Imagine a surface that offers a binder two very different things at once. One part is crowded with arginines, so it is strongly positive and wants negative charge and hydrogen bonds. Right beside it lie small, greasy residues that offer no charge, only shallow surface to cover. A good binder has to satisfy both without letting one spoil the other.

The surface belongs to a ferrous iron transporter FeoA-like domain-containing protein from Pseudomonadota, and the target sequence is MATMIDSLVTVPRNQRATVFAIEWERLAQPEARRLRELGFDEGVGVEVLHRARLGSGPIACRIGRMTVALRRTVAAAISVSAND
Our binder is a nanobody, a single antibody domain that reaches out with three loops, CDR1 to CDR3. The starting sequence is QVQLQESGGGLVQAGGSLRLSCAVSGSISSILEMDWYRQAPGKQRELVASLPSDGTGANADSVKGRFTITRDNAKNTVYLQMNSLKPEDTAVYYCHASLVLRGPRPITYDYWGQGTQVTVSS

The predicted pose of the binder on its target:
Amino acid sequence: MATMIDSLVTVPRNQRATVFAIEWERLAQPEARRLRELGFDEGVGVEVLHRARLGSGPIACRIGRMTVALRRTVAAAISVSAND
Amino acid sequence: QVQLQESGGGLVQAGGSLRLSCAVSGSISSILEMDWYRQAPGKQRELVASLPSDGTGANADSVKGRFTITRDNAKNTVYLQMNSLKPEDTAVYYCHASLVLRGPRPITYDYWGQGTQVTVSS
């Protein structure tokens, strides 16, 4: 419906989003490398599966066929559009 | 089709220890988080400890430093090691899982165990 640019951190559970931008400069080199290896890039689909309940625990998401866990600080560097 | 089975509860003296176990069975694609909750009589159920899939376990402040949550991935079993138990820890302890099932609906579901009683006597 409306195109909103938001943080992956705020995407509701079980909802799909499309990667809009990644603030690579905010990421430590190992985390940036991991995101690239996992296939995060502009235009790629991602689905948020779960947010950890305590503290700054991770965001679990699906990208392609993989289920991955991202630290919230890493997920915060990923902007998405929720246009589904 | 998914079952969570708790065990290890019982009666223990103040200052003692117990280890709770929760075995998860079913056709599961991935387990995203395992948690322990507790509910004392007349109180709301409260989160005690969580263990997300990346292993970054955490405790609620009320049990900080006394409880440790761990998981044996080979057995799909989560544990709650409870040390230095106090009468205030008396409650029914519930296992909870957030997980994705194998099959055509690859979304996250929540499941609860039936609970196990822990009674800490003074």
């Amino acid at each position: 419906m409306a195109t909103m640019i938001d943080s992956l951190v705020t995407v509701p559970r079980n909802q799909r989003a499309t990667v809009f931008a990644i603030e690579w400069e905010r990421l430590a080199q190992p985390e940036a490398r991991r995101l690239r290896e996992l296939g995060f890039d502009e235009g790629v689909g991602v689905e948020v599966l779960h947010r950890a309940r305590l503290g700054s625990g991770p965001i679990a998401c699906r990208i392609g066929r993989m289920t991955v866990a991202l630290r919230r600080t890493v997920a915060a560097a990923i902007s998405v559009s929720a246009n589904d | 089709q998914v079952q969570l089975q708790e065990s290890g509860g019982g009666l223990v003296q103040a200052g003692g220890s117990l280890r709770l176990s929760c075995a998860v069975s079913g056709s599961i694609s991935s387990i995203l988080e395992m948690d322990w909750y507790r509910q004392a009589p007349g109180k709301q159920r409260e989160l005690v400890a969580s263990l997300p899939s990346d292993g970054t376990g955490a405790n609620a402040d009320s049990v900080k430093g006394r409880f440790t949550i761990t998981r044996d991935n080979a057995k799909n079993t989560v544990y709650l090691q409870m040390n230095s138990l106090k009468p205030e820890d008396t409650a029914v302890y519930y296992c909870h899982a957030s997980l994705v099932l194998r099959g055509p609906r690859p979304i996250t579901y929540d499941y609860w165990g039936q609970g196990t009683q822990v009674t800490v006597s003074s």

Residues are numbered straight along each chain, not by an antibody scheme. All the structures, and every effect on binding I describe, come from a computer model that predicts structure, not from a bench experiment. Whether any of these designs really binds is unknown.

On the target, the arginines to watch are R13, R53 and R62; the greasy stretch runs through T67, V68 and A69, with P58 and A60 nearby. In the starting model, the binder's D35 and D110 form salt bridges with R53, and D110 also reaches R13. The binder's E33 pairs with R53 and H50. S98 and T108 add hydrogen bonds, while L32 covers L49 and H50. We try swaps one step at a time, each on the current lead.

## Step 1: P106W

In CDR3, we swap proline 106 for tryptophan. Predicted affinity stays about level, so the current lead is unchanged. P106 rests on the target's R62 and makes a backbone hydrogen bond to it. W106 loses that bond but spreads over L49, R62, R65 and M66, while its neighbor I107 lets go of N14. Perhaps the broad aromatic surface roughly pays for what is lost.

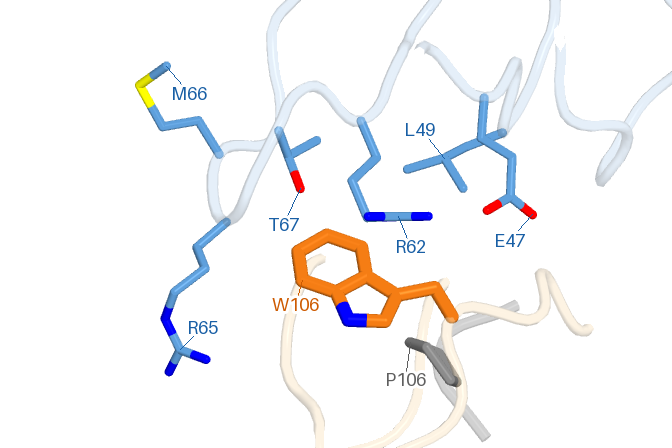
P106W in close-up, with the old side chain gray, the new one orange, and target residues including L49, R62, R65 and M66 blue. These views use one predicted model apiece and draw its polar contacts as dashes; only those that persist from model to model count as bonds in the text.

## Step 2: T56R/P106L

Two swaps together: T56R in CDR2 and P106L in CDR3. Predicted affinity falls, and the current lead stays. L106 keeps both the contact with R62 and the backbone hydrogen bond. T56 only grazes P58 on the target, and R56 finds no lasting partner at all. Nearby, the binder's D54 moves from P58 to A69. One possible reason is that another positive charge suits an arginine-rich surface poorly, but the pair can't tell us which swap does the harm.

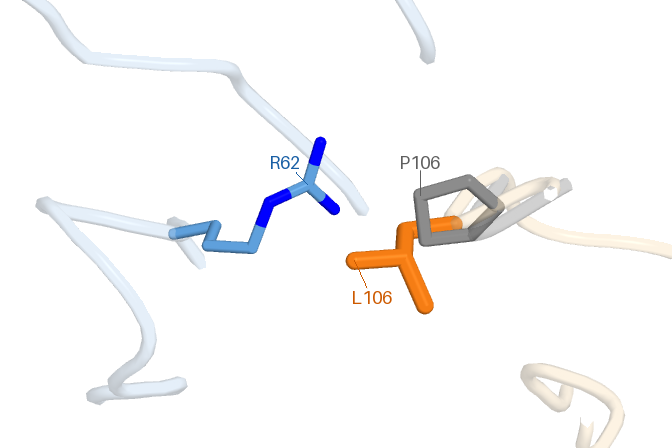
P106L in close-up, beside the target's R62.

## Step 3: S53V

Still in CDR2, serine 53 becomes valine. Predicted affinity hardly moves, and we keep the current lead. S53 has only a light touch on the target's A69. V53 adds equally light touches on P58 and A60, and D54 again shifts from P58 to A69. Valine is greasier than serine but still short, which may be why it gains no firm hold here.

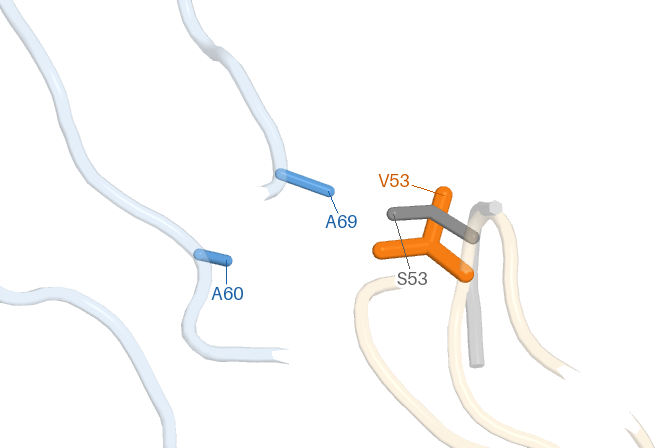
S53V in close-up, near the target's A60 and A69.

## Step 4: P104G/T108P

Both swaps are in CDR3: P104G and T108P. Predicted affinity falls a long way, and the current lead stands. P104 has no steady contact to lose. T108 is busy: it lies against R13, bonds to N14 through both backbone and side chain, and reaches the backbone of L49. The model can't place the variant with confidence, so there are no new contacts to read. Proline's side chain can't make hydrogen bonds, a likely part of the cost, though P104G may contribute.

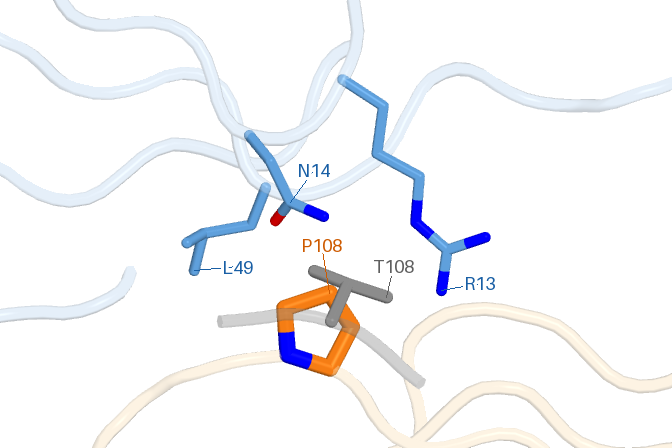
T108P in close-up, with the target's R13, N14 and L49.

## Step 5: S98Q/T108N

Now S98Q and T108N, again both in CDR3. The fall in predicted affinity is large, and the current lead remains. S98 bonds to R13 and R53 and sits against H50; Q98 keeps only the bond to R13. N108 holds on to most of threonine's contacts and gains a hydrogen bond to R13, but loses its side-chain bond to N14. Elsewhere, E33 loses A52 and P52 loses P58. Glutamine may simply be too long for serine's place, though the two swaps can't be separated.

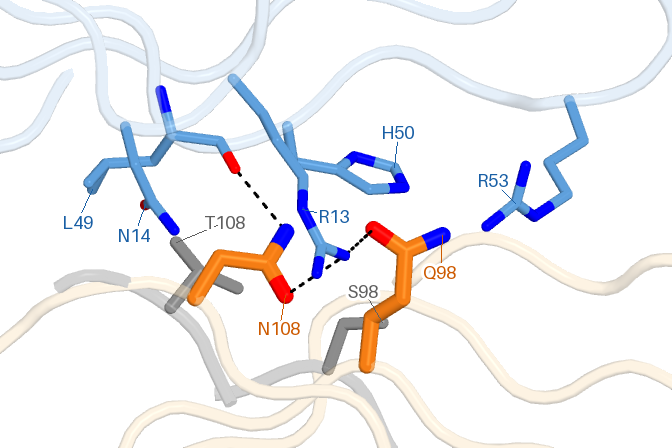
S98Q and T108N in close-up, with the target's R13, N14, L49, H50 and R53.

## Step 6: D35Y/S98F

This step pairs D35Y in CDR1 with S98F in CDR3. Predicted affinity drops steeply, and we don't carry the pair forward. D35 has a salt bridge with R53, and S98 has its hydrogen bonds to R13 and R53. For the variant, the model offers no pose worth trusting. The swaps remove a negative charge and a small polar group facing arginines, and put two large aromatic rings there instead. That is a plausible reason for the drop, but the shares are unknown.

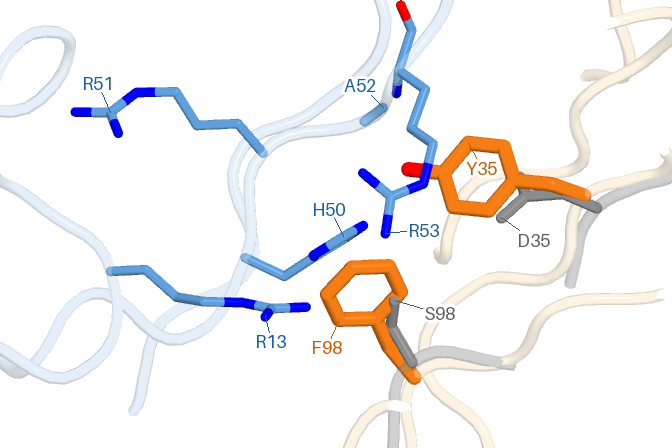
D35Y and S98F laid onto the earlier design's pose, with target residues including R13, H50 and R53.

## Step 7: S30P/P106I

We take S30P in CDR1 together with P106I in CDR3. Predicted affinity falls far, so the current lead holds its place. S30 barely meets T67, and P30 meets nothing steadily. I106 covers L49 and R62 but gives up the backbone hydrogen bond to R62. More is lost nearby: S98 releases R13 and H50, and T108 loses its side-chain bond to N14. The binder's R105 also ends up close to the target's R16, and repulsion between these like charges may add to the cost.

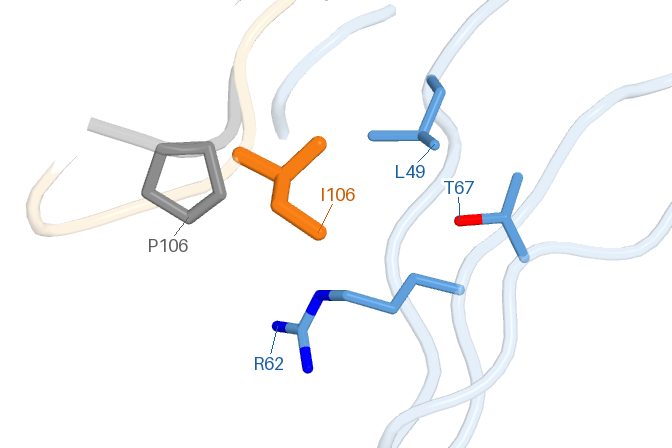
P106I in close-up, with the target's L49, R62 and T67.

## Step 8: T56W

Back in CDR2, T56W comes alone. Predicted affinity falls, and the current lead doesn't change. The slight touch on P58 disappears, and W56, for all its size, has no lasting contact with the target. D54 moves from P58 to A69, but S53V brings the same move with no clear penalty, so that shift is a weak explanation. More likely, a large aromatic side chain is poorly placed where it has nothing to cover.

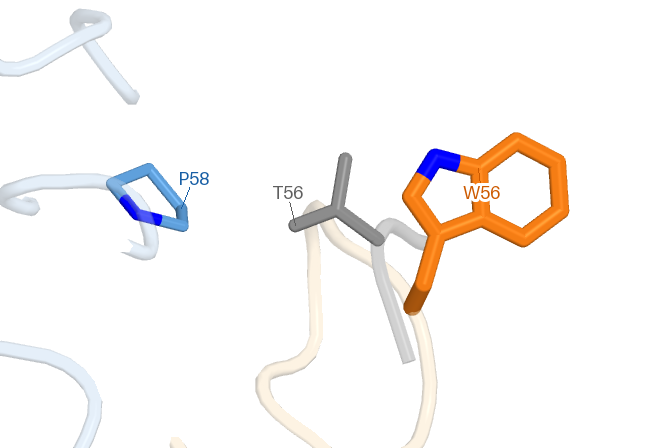
T56W in close-up, near the target's P58.

## Step 9: S53M

We return to position 53, this time with methionine. Predicted affinity rises, and S53M becomes the current lead. Where S53 only brushes A69, M53 lies firmly across T67, V68 and A69. The likely reason is reach: methionine is long and greasy, so it can cover the small nonpolar surface that valine at this same position touches only lightly.

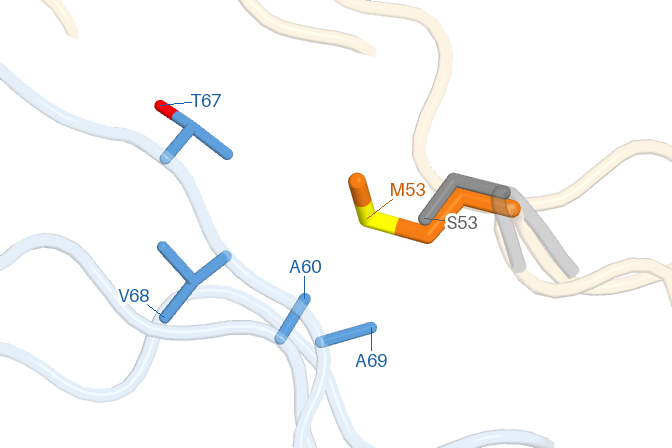
S53M in close-up, with the target's A60, T67, V68 and A69.

## Step 10: L32F/P52S

With M53 in place, we try L32F in CDR1 and P52S in CDR2. Predicted affinity falls steeply, and the current lead stays. F32 keeps H50, leaves L49, and spreads onto P58, I59 and A60. S52 keeps P58 but loses A52. There are gains too: Y37 bonds to R53, T56 meets G57, and V100 meets L49. Against them, S98 loses R13, P106 loses its backbone bond to R62, and I107 loses N14. It may be that the bulkier ring disturbs the polar contacts of CDR3.

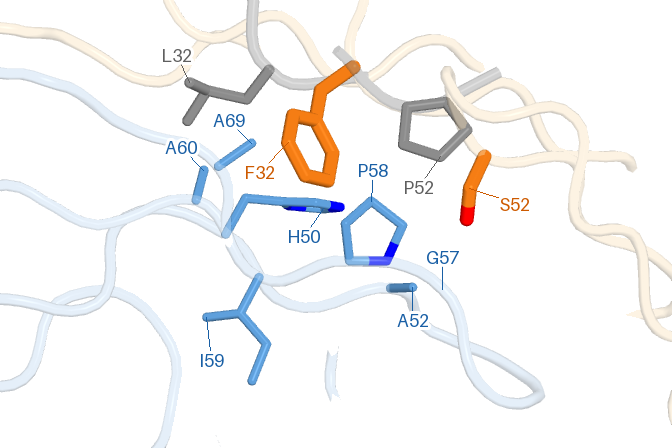
L32F and P52S in close-up, with target residues including H50, A52, P58, I59 and A60.

## Step 11: L32F

Here is L32F by itself. Predicted affinity again falls by a large margin, and we keep the current lead. So the phenylalanine is enough to cause a deep loss without any help from P52S, whose own effect stays open. L32 sits neatly on L49 and H50; with F32, the model no longer gives a dependable pose. Both side chains are greasy, so the trouble is more likely the size and shape of the ring.

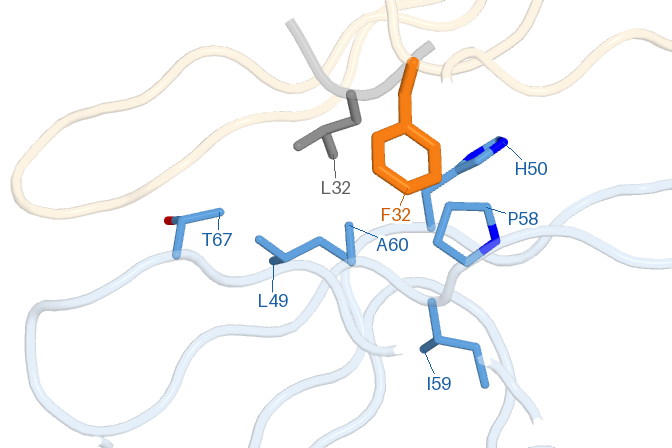
L32F in close-up, with target residues including L49, H50, P58 and A60.

## Step 12: T108I

In CDR3, threonine 108 becomes isoleucine, with no other swap. Predicted affinity falls heavily, and the current lead is untouched. T108 touches R13 and makes hydrogen bonds to N14 and to the backbone of L49. Isoleucine is also branched and not much larger, but it has no hydroxyl group, so its side chain can't make those bonds. That is the probable cause, although without a reliable pose for the variant we can't check it contact by contact.

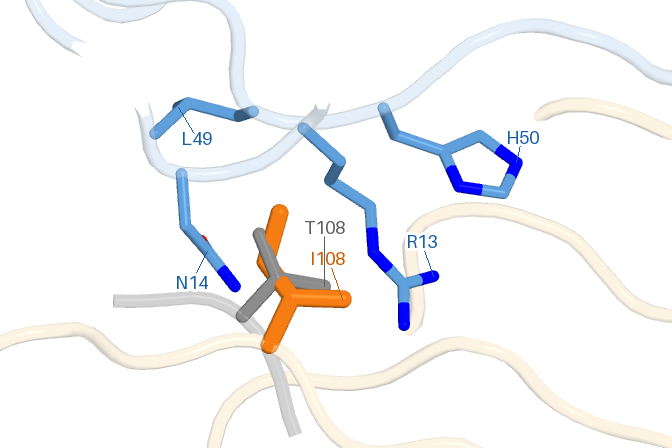
T108I in close-up, with the target's R13, N14, L49 and H50.

## Step 13: D35N/D110S

Two acids go at once: D35N in CDR1 and D110S in CDR3. The loss of predicted affinity is large, and the current lead survives. D35 pairs with R53, while D110 pairs with both R13 and R53. Asparagine is close to aspartate in size, and serine is polar, but neither carries a charge. Losing two negative charges opposite arginines probably explains the result, though the model finds no firm pose and the step can't divide the blame.

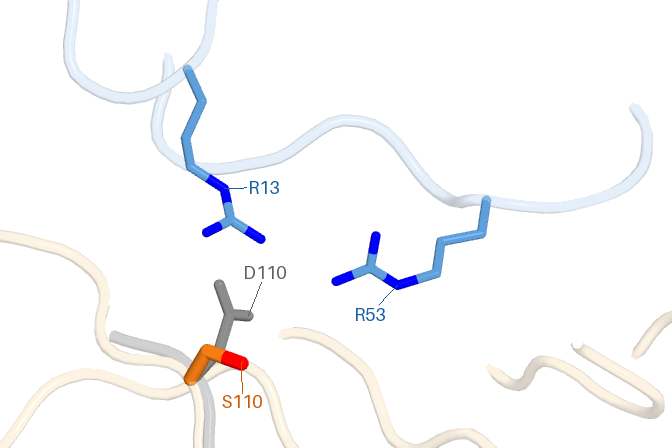
D110S laid onto the earlier design's pose, with the target's R13 and R53.

## Step 14: S50N/H96S

Next come S50N in CDR2 and H96S in CDR3. Predicted affinity rises, and the pair joins M53 in a new current lead. N50 rests on L54 just as S50 does. H96 only skims R53, and S96 has no steady contact. T108 even loses its side-chain bond to N14, while keeping its others. These contacts don't explain the gain, and we can't say which swap earns it.

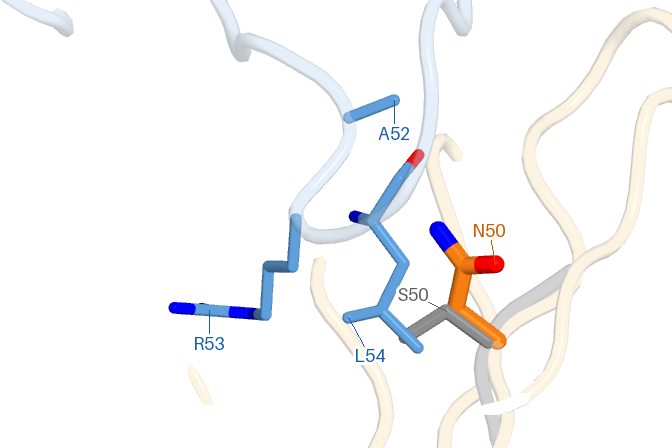
S50N in close-up, with the target's A52, R53 and L54.

## Step 15: A58S/Y109L

We test A58S in CDR2 with Y109L in CDR3. Predicted affinity stays about where it is, so the current lead does too. A58 sits against L54, and S58 makes only faint contact with L54 and G55. At 109, tyrosine and leucine both just graze R13. The small change in contact matches the small change in outcome, though two opposite effects could also cancel.

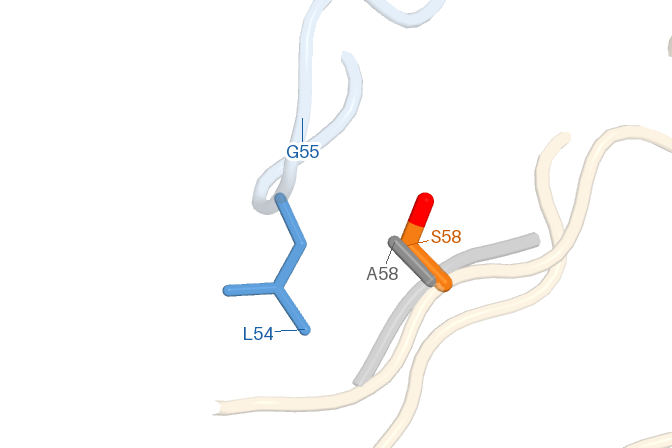
A58S in close-up, with the target's L54 and G55.

## Step 16: N50Y/D110H

This step joins N50Y in CDR2 to D110H in CDR3. Predicted affinity falls sharply, and the current lead stays put. N50 lies on L54, and D110 holds its salt bridges with R13 and R53. The variant has no trustworthy pose. Histidine can't supply aspartate's negative charge, which likely hurts beside two arginines, but the bulky tyrosine may hurt as well.

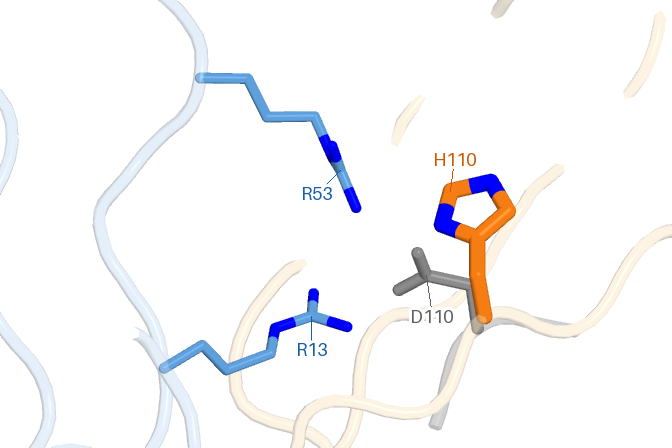
D110H laid onto the earlier design's pose, with the target's R13 and R53.

## Step 17: D54Y/D110Y

Tyrosine replaces two aspartates, D54 in CDR2 and D110 in CDR3. Predicted affinity falls far, and neither swap is kept. D54 rests on P58, while D110 has its salt bridges with R13 and R53. Once more, the model can't settle the variant. An uncharged ring in place of D110 gives up the charge pairing, a likely source of loss, but D54Y can't be ruled out.

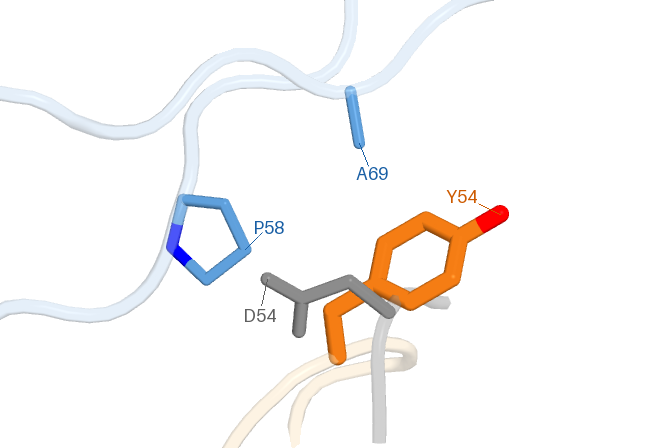
D54Y in close-up, with the target's P58 and A69.

## Where the design ends up

The overall best is the lead from step 14: the starting nanobody with S50N/S53M/H96S. Its predicted affinity is higher than the start's, and the model is confident of the interface. M53 covers T67 and A69, D35 and D110 keep their salt bridges, and L32 still sits on L49 and H50. The final sequence is QVQLQESGGGLVQAGGSLRLSCAVSGSISSILEMDWYRQAPGKQRELVANLPMDGTGANADSVKGRFTITRDNAKNTVYLQMNSLKPEDTAVYYCSASLVLRGPRPITYDYWGQGTQVTVSS

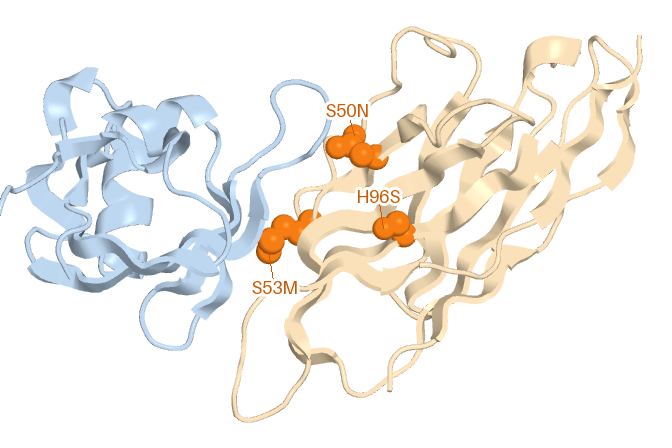
The whole final complex, with the target pale blue, the binder pale orange, and the side chains that differ from the start shown as orange spheres.

## What this target wants from a binder

The predictions favor negative charge facing R13 and R53. Every step that removes D35 or D110 loses heavily, but always alongside another swap, so neither acid's share is known.

Position 108 wants a small side chain that can hydrogen-bond. T108I, tested alone, makes the clearest case; proline and asparagine also fare badly, but in pairs. Serine at 98 looks worth keeping, since both pairs that enlarge it fail. Position 32 favors leucine over phenylalanine, as the lone swap shows.

On the greasy side, position 53 rewards length: methionine helps where valine doesn't. Position 56 is no place for tryptophan, and arginine offers no encouragement there. Position 106 tolerates tryptophan, while leucine and isoleucine appear only in losing pairs. S50N/H96S is worth keeping as a pair, with its reason still open.

In short, the predictions favor keeping the acids and small polar groups over the arginines, reaching across T67 and A69 with a slim, greasy side chain, and avoiding bulk that has nothing to cover.